The target is the putative N-acetyltransferase YuaI from Streptomyces: MEDAERRRAHLAQADGSVVNLVAEDTGGEVVGWACHGPYRDGELRTCDAELYAICVHPGHVGRGAGQALLAESVVRCAAAGHSRLLLWVLKENGRARRFYERAGFQADGAEEPFEVDGAVIPEVRYARALPR

The starting antibody Fv, with each chain numbered sequentially: VH: EVQLVESGGGLVQPGGSLRLSCAASGFTSFRLLINWVRQAPGKGLEWVSWINPGVGFGYYADSVKGRFTISRDNAKNSLSLQMNSLRDEDTAVYYCARGLFAGMLIIMLVWGQGTTVTVSS VL: DIQMTQSPSSVSASVGDRVTITCRASQGDDDDLAWYQQKPGKAPKFLIYATSVRLSGVPSRFSGSGSGTDFTLTISSLQPEDFATYYCLQNEDGSLTFGGGTKVEIK

In silico complex, binder last:
């Protein structure tokens, strides 16, 4: 699978603890992006990490770029000493929820409104325990 | 408040080019897409293209692939649709629409007023 | 690559009638269908996402349902302000496809 080569994509070091990952195809073109760091509830001293974003170019969905980005985030968050990786996903976005569930995440019961462009759209939190 | 304003429409001959612009705030957010959707006179809606301006990903309908390019404009807080090799069937009102991008769910919440492109000899 | 067959292309109905609009995708993901309303001379407005979830402020007489490739928008009691053209929208891996539209005319 080409995803092993994509893991060579680089960190952008913005504030020391926030990590940006890119996935590249065999031609070196960026086809996906992920961003993770400390859980962002204002408690920077928690043991939790958060996946802030994951995006895959539509022409590369189902080719493992999303799985590779998520796996790399998990590895890096575990290496940084975090005990869990958390994320927020739209409550009604079944496709994204299934993607995270297949990757070992589970809804943990938290729900918050996401306000965007005058709309309020509920999000649910997912969590995965990280290897020690 | 969020408003989208399209510009750059006009009359052009077949084979010509036009550049449309969409002015909106928040283009650096990875959670928002800008879409172009067109509507030919008396016809239905047709999606043309979108871009995630935060990460630079874009995608195109087959009918325009290779002829149209969506990109960030040098002007702040604007995106452009470069339309080359225009054909009669490209005649339409072109809307930009901003919407939530969340794990492949695309919700177009805010639409502009549209700009008219007429391709005619 | 998705083909969206929306039916009927038009319907004439009276205030208070139940109106049903269908979309059939040639293939697809049953979580992702949206419905839009467009009044003459105006840009479209968003109604429903994820097949059945109304945006806040959309009247409860609008409901969406369906799964797989078959989807329905129902207006349970048509009002004069519901005169419009309705479009379904499917998202397959970032490629967006509108249905052909259904014009709802008040008789």
């Amino acid at each position: 699978m080409e995803d092993a080569e994509r893991r060579r994509a680089h960190l952008a070091q913005a504030d020391g603890s926030v990590v940006n990952l890119v996935a590249e195809d065999t031609g070196g073109e960026v086809v996906g992006w992920a961003c993770h760091g400390p859980y962002r509830d204002g408690e920077l001293r928690t043991c939790d990490a958060e996946l802030y974003a994951i995006c895959v170019h539509p022409g590369h969905v189902g080719r493992g770029a999303g799985q590779a980005l998520l796996a790399e985030s998990v590895v890096r968050c575990a290496a940084a000493g975090h005990s869990r990786l958390l994320l927020w996903v739209l409550k009604e976005n079944g496709r994204a929820r299934r993607f995270y569930e297949r990757a070992g995440f589970q809804a943990d019961g938290a729900e918050e409104p996401f306000e965007v462009d005058g709309a309020v759209i509920p999000e649910v939190r997912y969590a995965r325990a990280l290897p020690r | 408040e969020v408003q989208l304003v399209e510009s750059g429409g006009g009359l052009v001959q077949p084979g010509g080019s036009l550049r449309l612009s969409c002015a909106a705030s928040g283009f650096t957010s990875f959670r928002l897409l800008i879409n172009w959707v067109r509507q030919a006179p008396g016809k239905g809606l047709e999606w043309v293209s979108w871009i995630n301006p935060g990460v630079g990903f874009g995608y195109y309908a087959d009918s325009v692939k290779g002829r149209f390019t969506i990109s960030r404009d040098n002007a702040k807080n604007s995106l452009s649709l470069q339309m080359n090799s225009l054909r009669d069937e490209d005649t339409a009102v072109y809307y930009c629409a901003r919407g939530l991008f969340a794990g492949m769910l695309i919700i177009m919440l805010v639409w502009g007023q549209g700009t008219t492109v007429t391709v005619s000899s | 690559d998705i083909q969206m067959t929306q039916s009927p292309s038009s319907v004439s109905a009276s205030v208070g009638d139940r109106v049903t609009i269908t979309c059939r995708a040639s293939q697809g993901d049953d979580d992702d269908l949206a419905w839009y309303q467009q009044k003459p001379g105006k840009a479209p407005k968003f109604l429903i996402y994820a097949t059945s979830v109304r945006l806040s402020g959309v009247p409860s007489r609008f409901s969406g349902s369906g799964s797989g490739t078959d989807f329905t928008l129902t207006i349970s009691s048509l009002q004069p302000e519901d005169f419009a053209t309705y479009y379904c929208l499917q998202n397959e891996d970032g490629s967006l496809t509108f249905g052909g539209g259904t014009k709802v005319e008040i008789k």

Every structure and binding effect described here is a computational prediction, not a measurement.

The first variant pairs VH R31K with VL D30E. VH Arg31 rests on target Phe114 and forms a salt bridge with Glu123, while VL Asp30 has no steady partner. Predicted affinity increases, making this the incumbent, the design that subsequent replacements build on. The lysine keeps the arginine's contacts, and the longer glutamate reaches target Arg95 to form a salt bridge. Either replacement could be responsible.

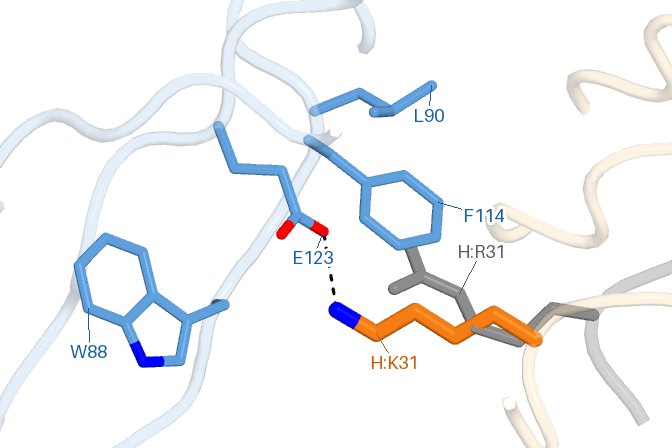
VH R31K, with the old side chain gray, the new one orange, and target Trp88, Leu90, Phe114 and Glu123 blue. Throughout, dashed lines are the polar contacts of just the one model drawn; the text counts only contacts that most of the models share.

VH L109K replaces a leucine lying against target Val116, Asp117 and Ala119. The modelled interface deteriorates. Lysine hydrogen-bonds to the Asp117 backbone but leaves Val116, suggesting that this loop prefers nonpolar packing.

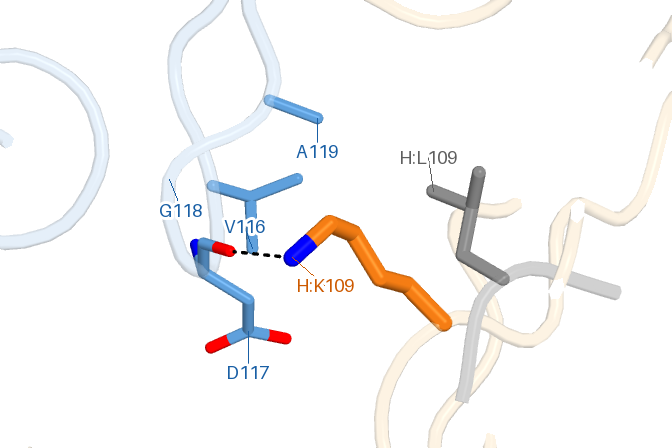
VH L109K beside target Val116, Asp117, Gly118 and Ala119.

VH Leu100 sits on a hydrophobic patch of target Leu90, Phe114 and Ile121. With VH L100I, predicted affinity is about the same, and the incumbent stays. Isoleucine trades Leu90 for target Val116, apparently an even exchange.

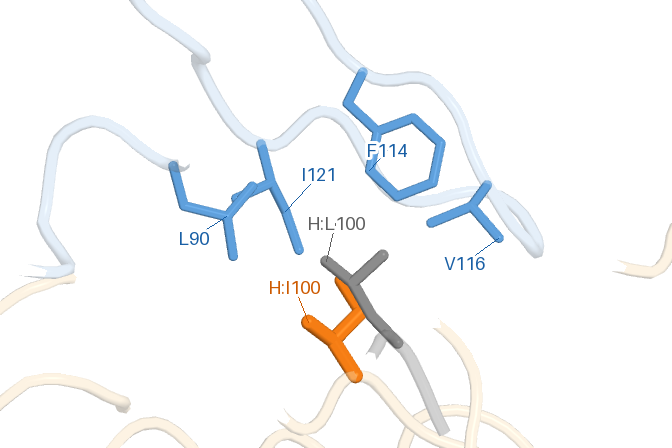
VH L100I among target Leu90, Phe114, Val116 and Ile121.

The next variant combines VH R98K and VH L105I. The arginine forms a salt bridge with target Asp117, and the leucine touches target Leu90, Glu92 and Asn93. Predicted affinity is lower. The antibody shifts, the lysine finds no steady partner, and the isoleucine misses Glu92. The broken salt bridge is a plausible cause, though neither replacement is tested alone.

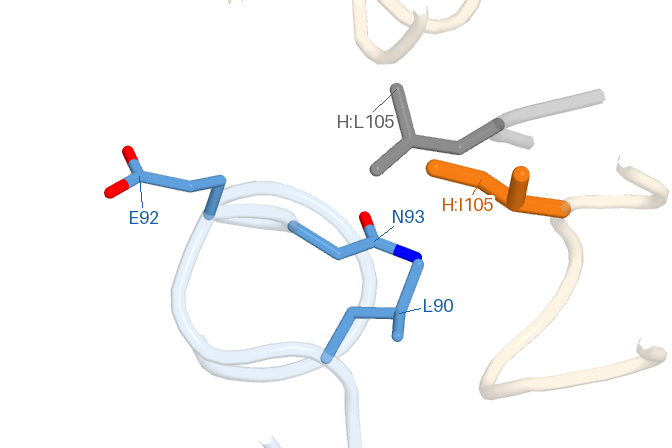
VH L105I near target Leu90, Glu92 and Asn93.

VH L100Y puts tyrosine where leucine meets target Leu90, Phe114 and Ile121. Predicted affinity decreases. Tyrosine gains a hydrogen bond to target Glu123 but loses Ile121 as the antibody moves. The ring may be too bulky to fit comfortably.

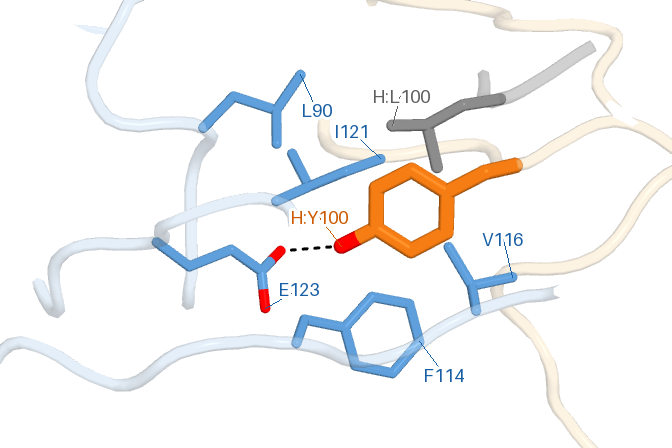
VH L100Y with target Leu90, Phe114, Ile121 and Glu123.

VH L105D swaps the leucine against target Leu90, Glu92 and Asn93 for an acid. The modelled interface deteriorates. In a shifted pose, aspartate keeps Leu90 and hydrogen-bonds to Asn93 but leaves Glu92. Reduced nonpolar surface and repulsion from that glutamate could both contribute.

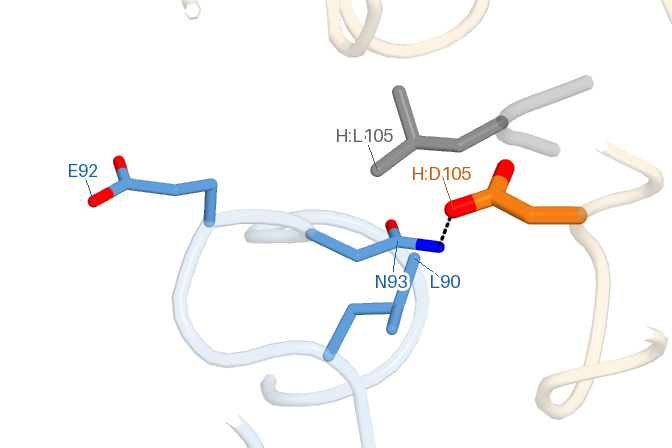
VH L105D beside target Leu90, Glu92 and Asn93.

VH L100F and VL D93G come together, changing the leucine on target Leu90, Phe114 and Ile121 and an aspartate paired with target Arg95. Predicted affinity is essentially unchanged, so neither is kept. The antibody settles differently, with phenylalanine touching only Phe114 and glycine just brushing target Cys55 and Val56. New packing elsewhere, including VH Trp50 on target Trp33, may offset the losses.

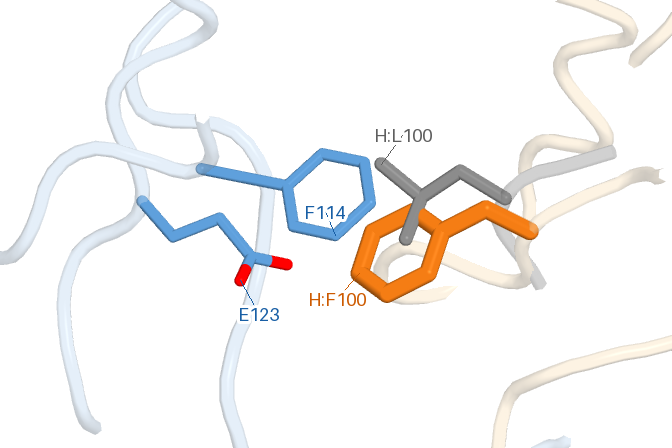
VH L100F near target Phe114 and Glu123, with the old binder overlaid on the new pose.

VH L100F is then made alone, at the same leucine on target Leu90, Phe114 and Ile121. Predicted affinity is lower. The ring keeps those partners and adds target Val116, which VH Leu32 loses. The contacts do not clearly explain the decline, although the ring may crowd its neighbor.

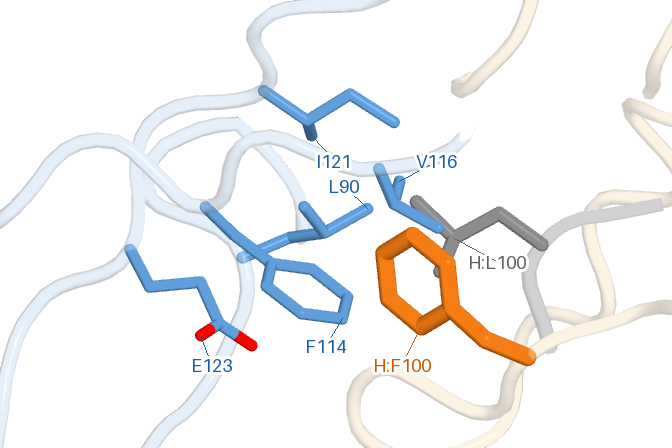
VH L100F among target Leu90, Phe114, Val116 and Ile121.

VH A102D changes an alanine that touches target Leu90 and hydrogen-bonds through its own backbone to Asn93. The modelled interface improves, and this variant becomes the incumbent. Aspartate retains those contacts, reaches target Val89, and adds hydrogen bonds to Asn93 and the Leu90 backbone. Its carboxylate probably satisfies polar groups that a methyl cannot.

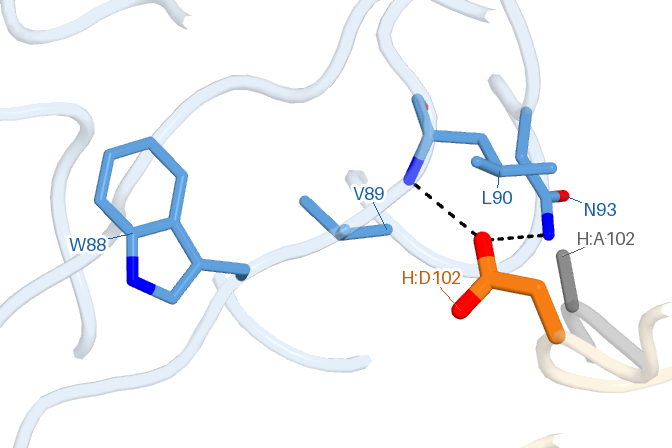
VH A102D with target Trp88, Val89, Leu90 and Asn93.

In this incumbent, VH Asn52 leans on target Trp33. With VH N52Y, predicted affinity is higher, and the replacement carries forward. Tyrosine spans Trp33 and target Cys55, so its broad ring likely covers this nonpolar surface better than a small amide does.

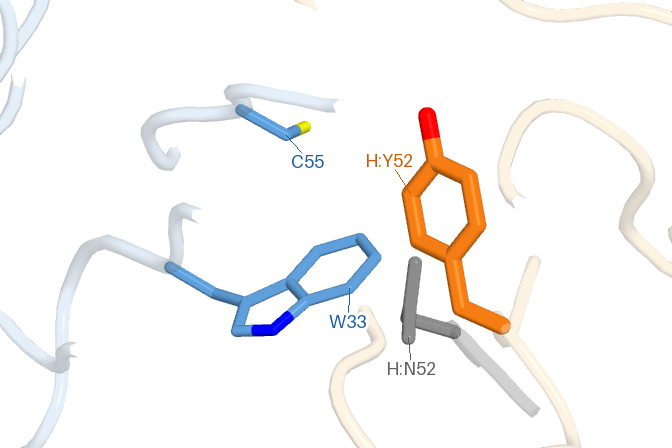
VH N52Y beside target Trp33 and Cys55.

VH L105F enlarges the leucine that now contacts target Leu90 and Asn93. Predicted affinity decreases. Phenylalanine keeps both and adds target Glu92, but packing elsewhere disappears, including VH Trp50 on target Cys55 and VH Phe57 on target Trp33. Making room for the ring may disturb the wider fit.

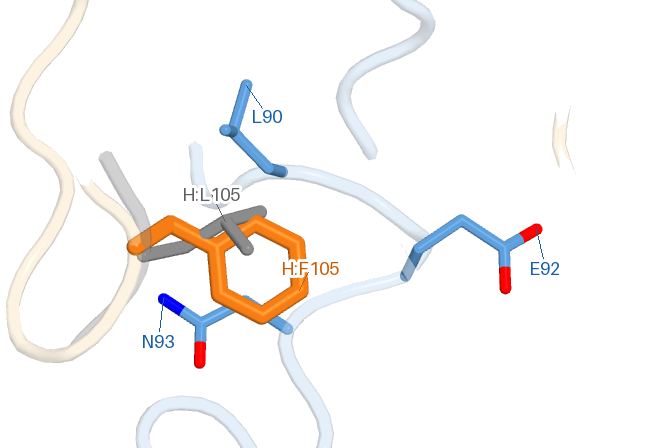
VH L105F near target Leu90, Glu92 and Asn93.

VH M104F replaces a methionine lying along target Arg95. The modelled interface improves, giving a new incumbent. Phenylalanine stays on Arg95 and also meets target Val61 and Ala96, presumably filling the space between them more fully than the slender methionine.

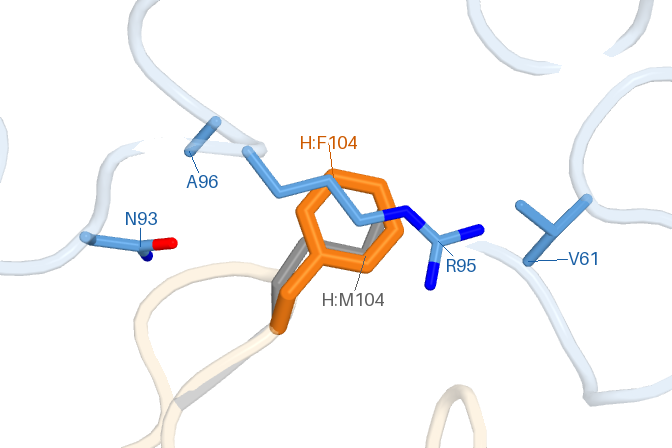
VH M104F among target Val61, Asn93, Arg95 and Ala96.

VH D102V changes the aspartate that touches target Val89 and hydrogen-bonds to Leu90 and Asn93. Predicted affinity is far lower. Valine retains only nonpolar contact with Leu90. Its side chain cannot form hydrogen bonds, which probably accounts for much of the drop.

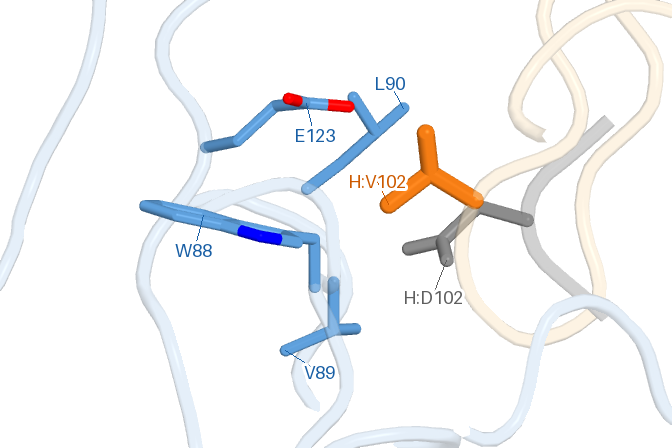
VH D102V near target Trp88, Val89, Leu90 and Glu123, with the old binder overlaid on the new pose.

VH D102S puts a small hydroxyl side chain where that aspartate engages target Val89, Leu90 and Asn93. Predicted affinity decreases sharply. Serine still bonds to the Leu90 backbone, and its own backbone to Asn93, but Val89 and the side-chain bond to Asn93 are lost. Polarity alone seems insufficient without aspartate's reach or charge.

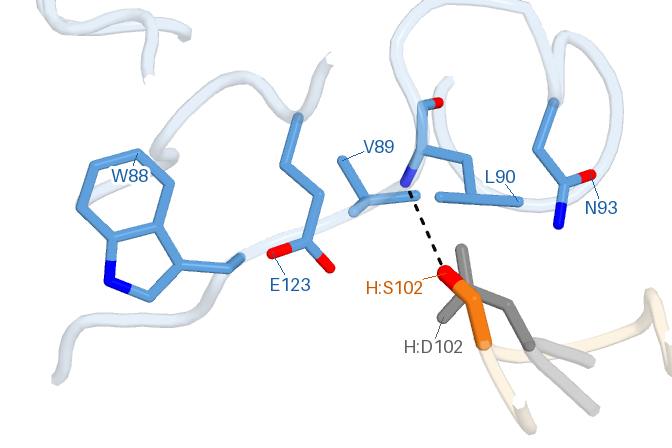
VH D102S with target Trp88, Val89, Leu90 and Asn93.

VL S56Y alters a serine that only grazes target Gly118, Ala119 and Val120. The modelled interface holds about level, and the incumbent remains. Tyrosine merely skims Val120, so this position may be too peripheral to matter much.

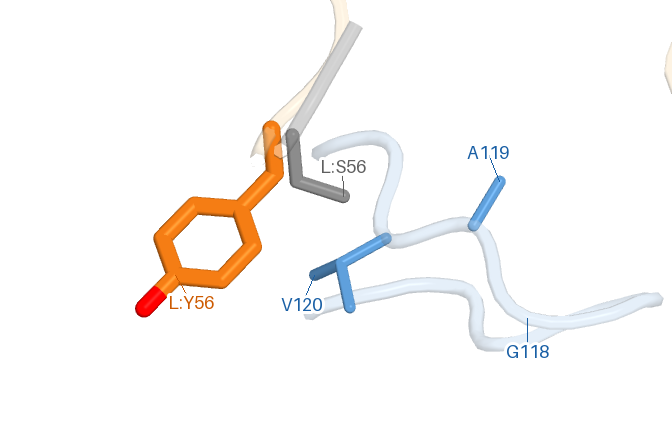
VL S56Y beside target Gly118, Ala119 and Val120.

Another variant joins VH Y59N with VL V53Y. The original tyrosine lies against target His57 and Pro58, and the valine against target Glu92. The modelled interface deteriorates markedly. VH Asn59 keeps only Pro58, VL Tyr53 adds a hydrogen bond to Glu92, and VH Phe104 loses target Val61. Removing the ring from His57 may be costly, but the effects of the replacements cannot be separated.

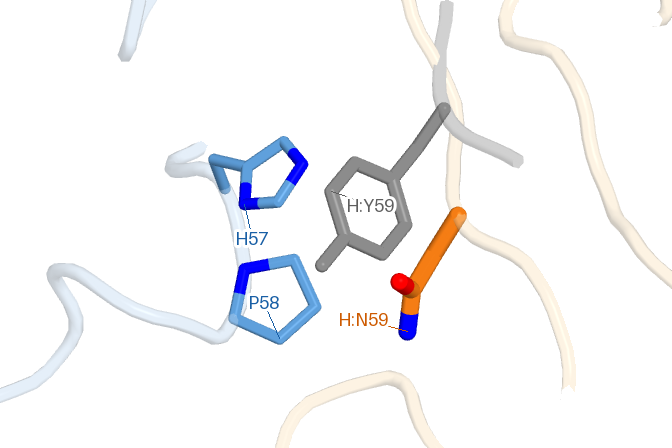
VH Y59N near target His57 and Pro58.

VH F104E substitutes an acid for the ring between target Val61, Arg95 and Ala96. Predicted affinity is much lower. Glutamate forms a salt bridge with Arg95 but gives up Val61 and Ala96. Taken with the methionine comparison, this suggests that hydrophobic bulk matters more here than charge pairing.

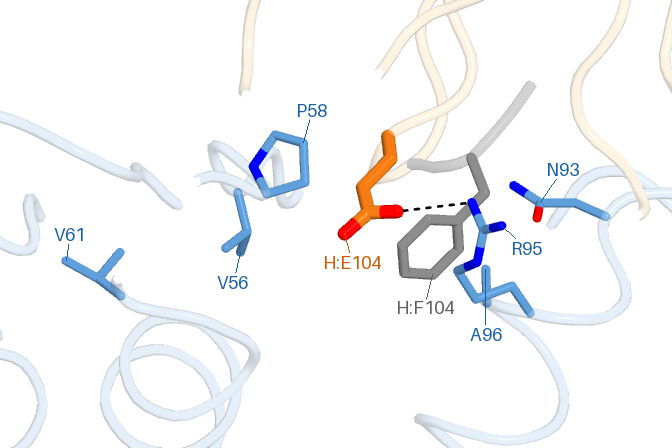
VH F104E among target Val61, Asn93, Arg95 and Ala96.

The best design overall is the incumbent carrying VH R31K, N52Y, A102D and M104F together with VL D30E. Its predicted affinity is far higher than the starting antibody's, and its interface is modelled with confidence.

Its sequence: VH: EVQLVESGGGLVQPGGSLRLSCAASGFTSFKLLINWVRQAPGKGLEWVSWIYPGVGFGYYADSVKGRFTISRDNAKNSLSLQMNSLRDEDTAVYYCARGLFDGFLIIMLVWGQGTTVTVSS VL: DIQMTQSPSSVSASVGDRVTITCRASQGDEDDLAWYQQKPGKAPKFLIYATSVRLSGVPSRFSGSGSGTDFTLTISSLQPEDFATYYCLQNEDGSLTFGGGTKVEIK

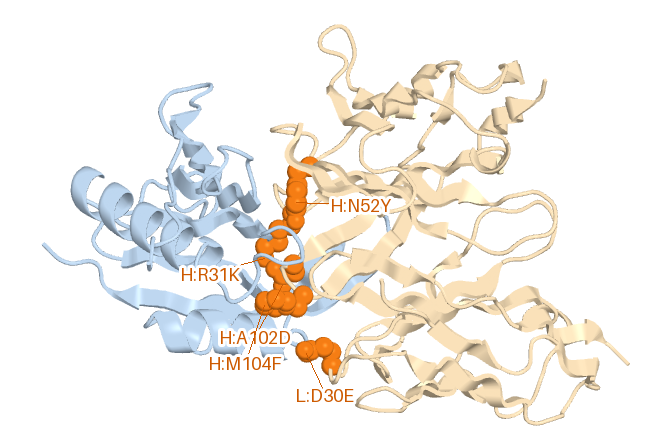
The final complex, with the target pale blue, the binder pale orange, and side chains that differ from the start as orange spheres.

Against YuaI, the predictions favor a precisely placed polar residue amid hydrophobic packing in the third VH binding loop. Aspartate suits VH 102, where it hydrogen-bonds to target Leu90 and Asn93, and phenylalanine suits VH 104, against target Val61, Arg95 and Ala96. Leucine is favored at VH 105 and 109, and either leucine or isoleucine at VH 100. Outside that loop, tyrosine is favored at VH 52, over target Trp33 and Cys55.

The best model also keeps aromatic packing from VH Phe30, Phe57 and Tyr59, along with salt bridges from VH Lys31, VH Arg98 and VL Asp93 to target Glu123, Asp117 and Arg95, respectively. Their individual contributions are not isolated.

The predictions argue against aromatic rings at VH 100 or 105, valine or serine at VH 102, acids at VH 104 or 105, and lysine at VH 109. At the hydrophobic positions of this loop, a new hydrogen bond or salt bridge does not appear to repay the packing it displaces.